Interviewer: What is the target?

Designer: It is the protein component of ribonuclease P, the enzyme that trims the 5′ ends of precursor tRNAs, from a Planctomycetota bacterium.

Interviewer: I have two sequences, and the binder is an 82-residue minibinder.

Target: MVTPQPHPRATLSRRQRIIRTGEFQAVYSARARAGDGRLVVYARPNGRADTRLGISVGRRCGGAVVRNRIKRLIREAFRQGRAALPHGHDIVVVALPGQYAYDDVRQRLGALVSEAIRRSRAAAERKADAGGEGP

Starting binder: DDDDDDKEEEFKKIAEFMFNELVETEKELKKNGLTPSDSDVVSFLSNFDFDPDDGGSVSDLLTDFFTALAILIERIEARARR

In silico complex, binder last:
């Protein structure tokens, strides 16, 4: 059994989590997404130093215990792959109904996040080109 | 009293956001030559079963909506890849 150390504010997850509803909306509105039939990943540049993770698991995925397990699997897979990702993006992972195992999530997530970020950066470049020089 | 007005306004903004997202999703699908069928619409409605009387938050509503929307998009795109 692994228990976290009692640490009131220094949890890594707080700076690296998207919690607020408006922040989820901003990521969805960027429409830079990649999917593979099990997960759908959205990405948006966030103007911060850190890349952050939000997880969306609706009731169609199961009861609360199942949904929390899916979230935990996604968070762990994200944590393990984070070093290879560009900084400064908000990432939202939407889970589709189905059975979840860690190895399956790990194999899917990295490629989807990378593709969503690539689409996010490509979209930002098109807007910069179309709008000319801007701040 | 004041709390009820704020909640109703928040839900109205979220409903407008979700409706706009549906419109934009349909446009995006049509641009790629994909049109939701009647079966796709029925499936989406059955996957998005939000009842405001259940006391769900705006966050819960958005979560359920985007889960249902993701299911719809993947269903349509997977069919097109066959």
């Amino acid at each position: 059994m692994v228990t976290p150390q009692p640490h009131p504010r220094a949890t890594l997850s707080r700076r690296q989590r998207i919690i607020r509803t408006g922040e989820f909306q901003a990521v969805y509105s960027a429409r830079a997404r990649a999917g593979d039939g099990r997960l759908v990943v959205y990405a948006r540049p966030n103007g911060r130093a850190d890349t952050r993770l939000g997880i969306s698991v609706g009731r169609r995925c199961g009861g609360a215990v199942v949904r929390n397990r899916i979230k935990r699997l996604i968070r762990e897979a994200f944590r393990q792959g984070r070093a290879a990702l560009p900084h400064g993006h908000d990432i939202v992972v939407v889970a589709l109904p189905g059975q979840y195992a860690y190895d399956d999530v790990r194999q899917r997530l990295g490629a989807l996040v990378s593709e969503a970020i690539r689409r996010s950066r490509a979209a930002a470049e098109r807007k910069a080109d179309a709008g000319g020089e801007g701040p | 009293d004041d709390d009820d007005d704020d909640k109703e306004e928040e839900f109205k903004k979220i409903a407008e956001f979700m409706f706009n997202e549906l419109v934009e999703t349909e446009k995006e699908l049509k641009k790629n030559g994909l049109t939701p069928s009647d079966s796709d619409v029925v499936s989406f409605l059955s996957n998005f079963d939000f009842d405001p009387d259940d006391g769900g938050s705006v966050s819960d509503l958005l979560t359920d909506f985007f889960t249902a929307l993701a299911i719809l998009i993947e269903r349509i795109e997977a069919r097109a890849r066959r």

Where on the target does it sit?

Designer: The site includes a helix bearing T21, Q25 and Y28, strands bearing V40, Y42 and S56, and nearby loops. Target arginines R31, R33, R59 and R60 add positive charge. The binder's third helix lies across the strands, while its first meets the target's helix and R31. All structures and outcomes here are computed predictions about the interface, not measurements.

Interviewer: Each mutant is compared with the working design, initially the starting binder. What about I to W at position 14?

Designer: I14, in the binder's first helix, only grazes the target's T21 and Q25. Predicted binding is weaker with tryptophan. The ring does rest against both residues, and binder S46 gains a backbone hydrogen bond to target R60, so the contacts don't explain the loss.

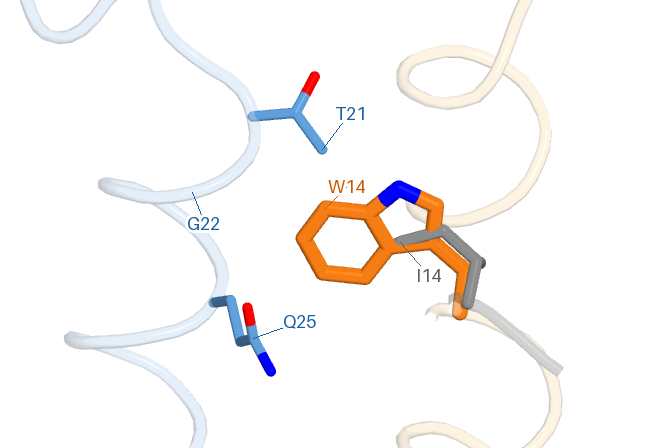
Binder I to W at position 14 near target T21, G22 and Q25, with the old side chain gray, the new one orange and target residues blue. Throughout, dashed lines are the polar contacts of just the one model drawn; the text goes by what most predictions agree on, which may be fewer bonds.

Interviewer: What about E to Q at position 21?

Designer: Binder E21, also in the first helix, forms a salt bridge with target R31. The mutation gives a predicted gain and enters the working design. Q21 hydrogen-bonds to R31, binder T25 adds another hydrogen bond, and binder E28 now forms a salt bridge with that arginine. Giving up one charge may let R31 settle among several partners.

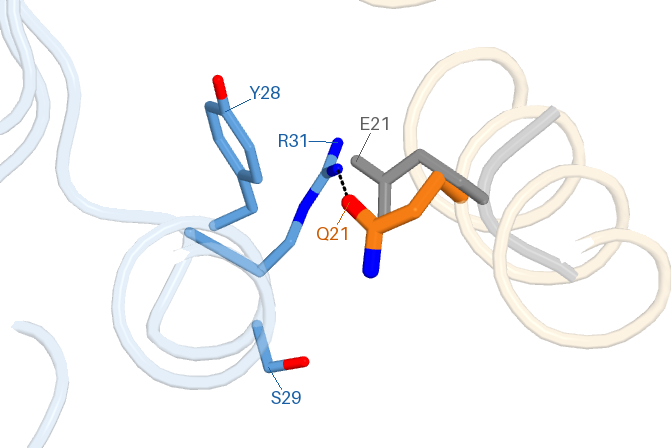
Binder E to Q at position 21, with target Y28, S29 and R31.

Interviewer: And Q to T at position 21?

Designer: Q21 holds that hydrogen bond to target R31. Threonine is expected to reduce affinity greatly, so glutamine stays. The shorter side chain hardly reaches R31, and binder T25 loses its bond to it too. The position probably needs length as well as polarity, which glutamate and glutamine both offer.

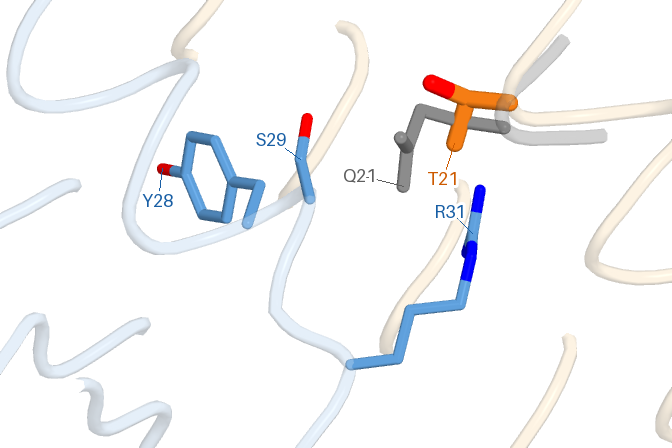
Binder Q to T at position 21, with target Y28, S29 and R31.

Interviewer: What does L to F at position 62 do?

Designer: L62, in the binder's third helix, leans on target Q25. Predicted binding is about the same, and leucine is kept. The ring spreads over target T21, F24, Q25 and Y28, while binder E24 loses contact with target R31. Touching more residues need not make a better interface.

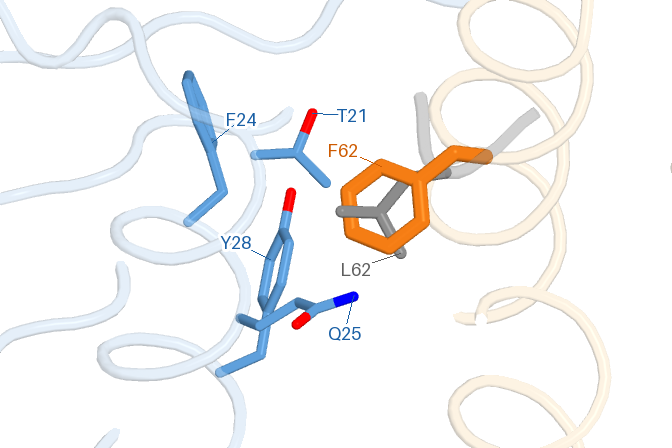
Binder L to F at position 62, with target T21, F24, Q25 and Y28.

Interviewer: How about E to S at position 28?

Designer: Binder E28, in the first helix, makes the salt bridge to target R31. There is a large predicted loss. Serine, short and uncharged, has no lasting contact with the target, which suggests that this charge pair is an important anchor.

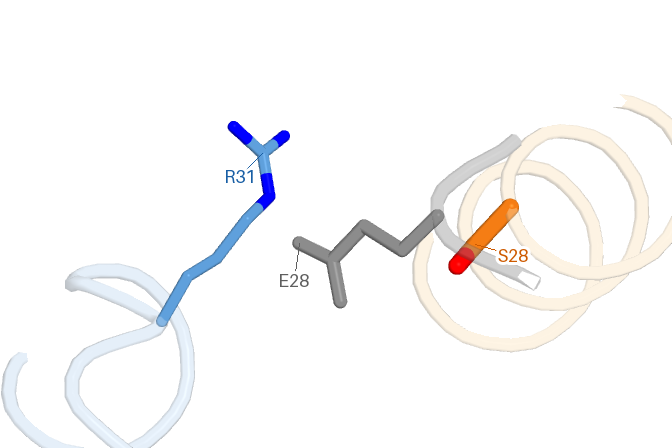
Binder E to S at position 28, with target R31.

Interviewer: And S to A at position 59?

Designer: Binder S59, in the third helix, just brushes target T21. Predicted affinity hardly moves, and serine stays. Alanine makes the same faint contact, so the hydroxyl seems to contribute little.

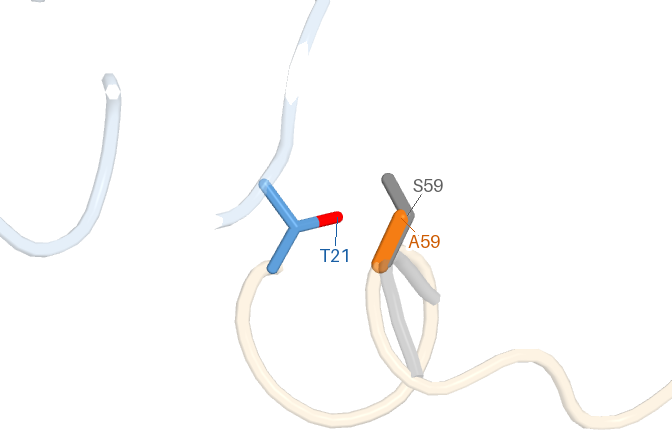
Binder S to A at position 59, with target T21.

Interviewer: What happens with F to L at position 66?

Designer: F66, in the binder's third helix, rests on target Y28. The mutant is predicted to bind about as well, so it isn't adopted. Leucine touches target Q25 and Y28, and the binder shifts position. Its Q21 and T67 gain hydrogen bonds to target S29 and S56, respectively, while its T63 leaves S56 and V57 and its E24 leaves R31. These changes may roughly cancel.

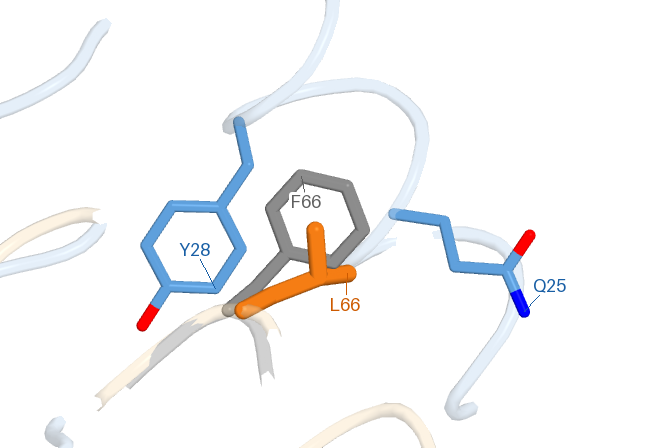
Binder F to L at position 66, with the old binder laid onto the new pose and target Q25 and Y28 shown.

Interviewer: What about I to V at position 71?

Designer: Binder I71, farther along the third helix, sits against P97 in a target loop. Valine is expected to reduce affinity. It still touches P97, but with one carbon fewer it probably covers the proline's nonpolar ring less well.

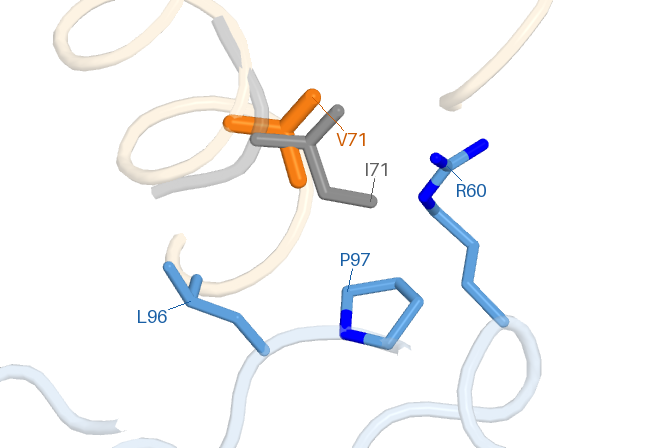
Binder I to V at position 71, with target R60, L96 and P97.

Interviewer: And T to V at position 63?

Designer: T63, in the binder's third helix, lies on target S56 and V57. Predicted binding weakens. Valine keeps both contacts, though binder E24 loses touch with target R31. The two side chains are similar in shape, so perhaps a hydroxyl suits this partly polar surface better than a methyl, but the contacts don't establish that.

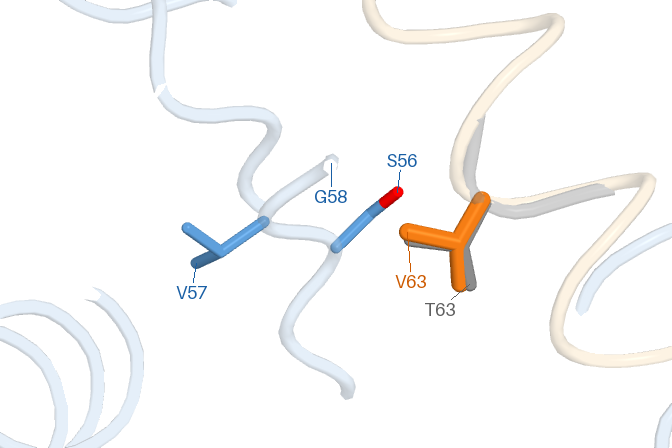
Binder T to V at position 63, with target S56, V57 and G58.

Interviewer: How does L to I at position 62 fare?

Designer: Binder L62 is in contact with target Q25, and the swap brings a predicted loss. Isoleucine touches target T21 and Q25, and elsewhere binder Q21 gains a bond to target S29 while binder A70 parts from target L96. Unlike leucine and phenylalanine, isoleucine branches right beside the backbone, which may fit this helical position poorly.

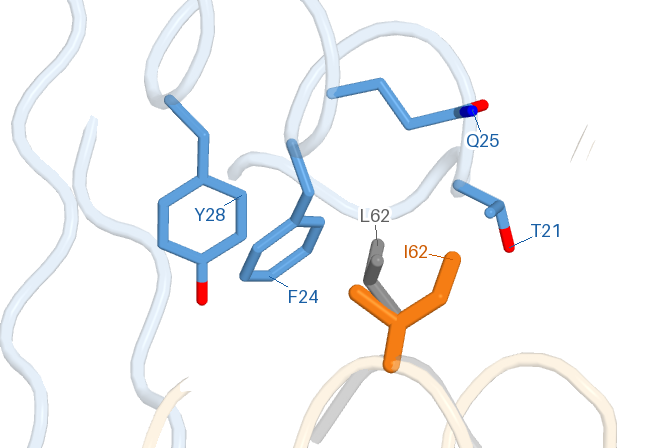
Binder L to I at position 62, with target T21, F24, Q25 and Y28.

Interviewer: What about D to E at position 60?

Designer: Binder D60, in the third helix, makes no consistent contact with the target. Predicted binding is essentially unchanged, and aspartate remains. Glutamate keeps the charge and reaches farther, but finds no steady partner either.

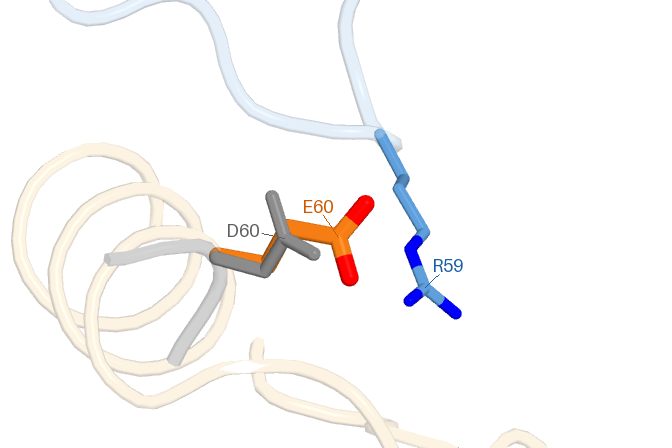
Binder D to E at position 60, with target R59.

Interviewer: And L to E at position 62?

Designer: Here a charged residue replaces the binder leucine lying against target Q25. The mutant has weaker predicted binding. Glutamate does hydrogen-bond to Q25, but that may not repay the loss of nonpolar packing and the cost of drawing a charge partly out of water.

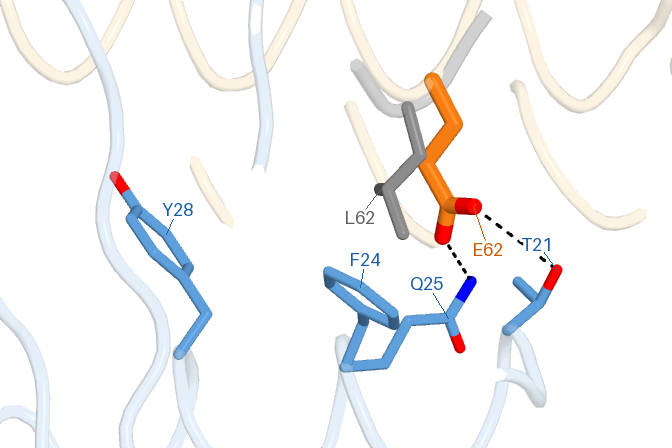
Binder L to E at position 62, with target T21, F24, Q25 and Y28.

Interviewer: What does T to A at position 67 do?

Designer: T67, in the binder's third helix, sits on target G58 and hydrogen-bonds to its backbone. The result is a predicted loss. Alanine cannot make that bond and only skims target V94, A95 and L96, while binder A70 and E74 both lose contact with L96. Glycine leaves its backbone accessible, and threonine seems well suited to using it.

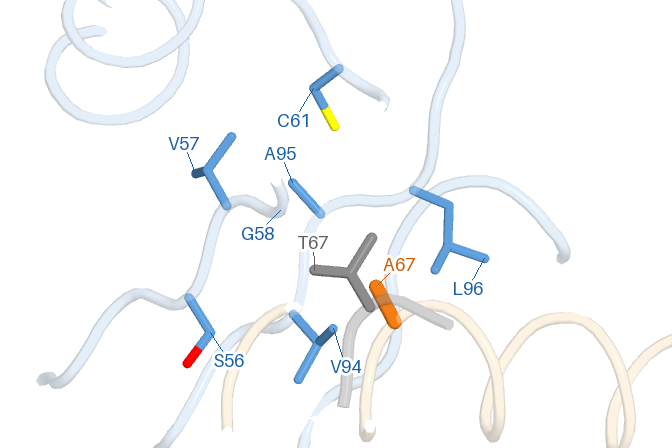
Binder T to A at position 67, with target S56, V57, G58, C61, V94, A95 and L96.

Interviewer: How about L to V at position 62?

Designer: The working design still has L62 against target Q25. With valine, predicted binding is much weaker. It makes only glancing contact with target Q25 and Y28. Valine branches near the backbone like isoleucine and is smaller, so poor shape and short reach may add up.

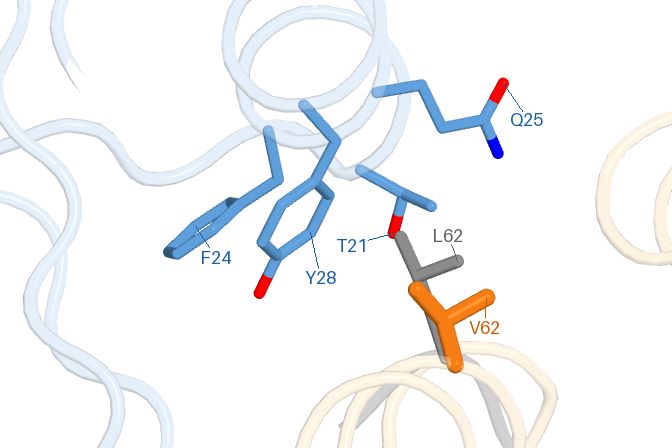
Binder L to V at position 62, with target T21, F24, Q25 and Y28.

Interviewer: And F to M at position 66?

Designer: Binder F66 lies against target Y28. Methionine is expected to enhance affinity, and it joins Q21 in the working design. It keeps Y28 and also reaches target Y42. Binder E74 gains contact with target G35 and V40, though binder A70 loses L96. A flexible, unbranched chain may fit against both tyrosines in a way that phenylalanine and leucine don't, and sulfur often packs well with aromatic rings.

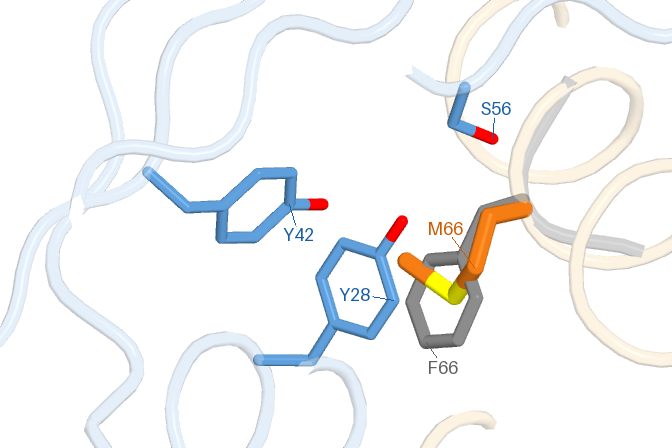
Binder F to M at position 66, with target Y28, Y42 and S56.

Interviewer: What about L to Y at position 62?

Designer: With M66 in place, binder L62 rests on target Y28. Tyrosine causes a large predicted loss, so leucine stays. The ring touches target T21 and Q25 instead of Y28. Binder Q21 gains a bond to target S29, but binder D54 loses a salt bridge to target R59. Since phenylalanine is tolerated, the hydroxyl may be at fault. However, that mutant has F66, so the changed neighbor could also matter.

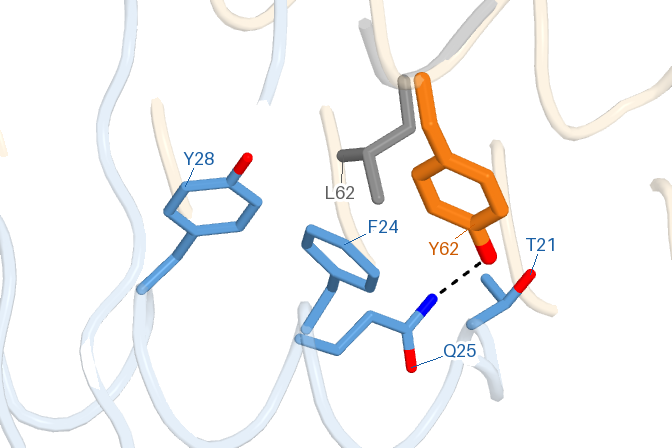
Binder L to Y at position 62, with target T21, F24, Q25 and Y28.

Interviewer: Which design comes out best overall?

Designer: The one combining E to Q at position 21 with F to M at position 66. Its predicted binding is far stronger than the starting binder's, and its interface is modelled with confidence.

Final binder: DDDDDDKEEEFKKIAEFMFNQLVETEKELKKNGLTPSDSDVVSFLSNFDFDPDDGGSVSDLLTDFMTALAILIERIEARARR

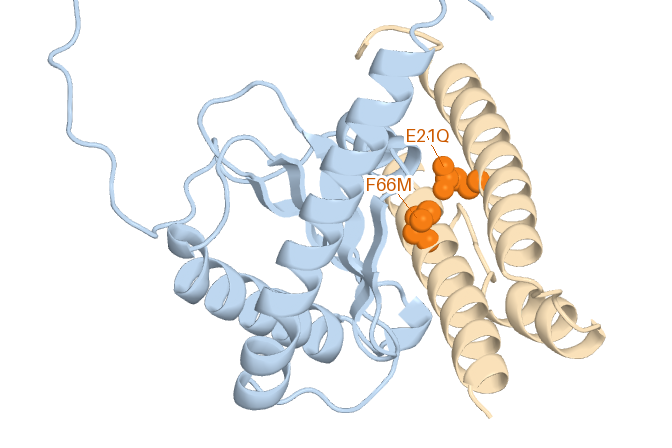
The whole final complex, with the target pale blue, the binder pale orange and the side chains that differ from the start as orange spheres.

Interviewer: So what does this target want from a binder?

Designer: The predictions favor a polar network around target R31: a long, neutral hydrogen-bonding residue at binder position 21 and an acid at 28, supported by T25. On the third helix they favor leucine at 62 and methionine at 66 against the target's tyrosines, threonines at 63 and 67 along target S56 to G58, and isoleucine at 71 against target P97.

The final model also pairs binder D54 and D64 with target R59, binder N47 with target R60, and binder E77 with target R33, while binder E74 bonds to the backbone of target G37. No mutant probes those binder positions directly.

The predictions argue against short side chains at binder positions 21, 28, 67 and 71, valine at 63 and tryptophan at 14. At 62, they disfavor branching beside the backbone, a negative charge, and tyrosine, at least alongside M66. Conservative swaps at 59 and 60 make little difference. Throughout, reach and fit seem to matter more than how many target residues a side chain touches.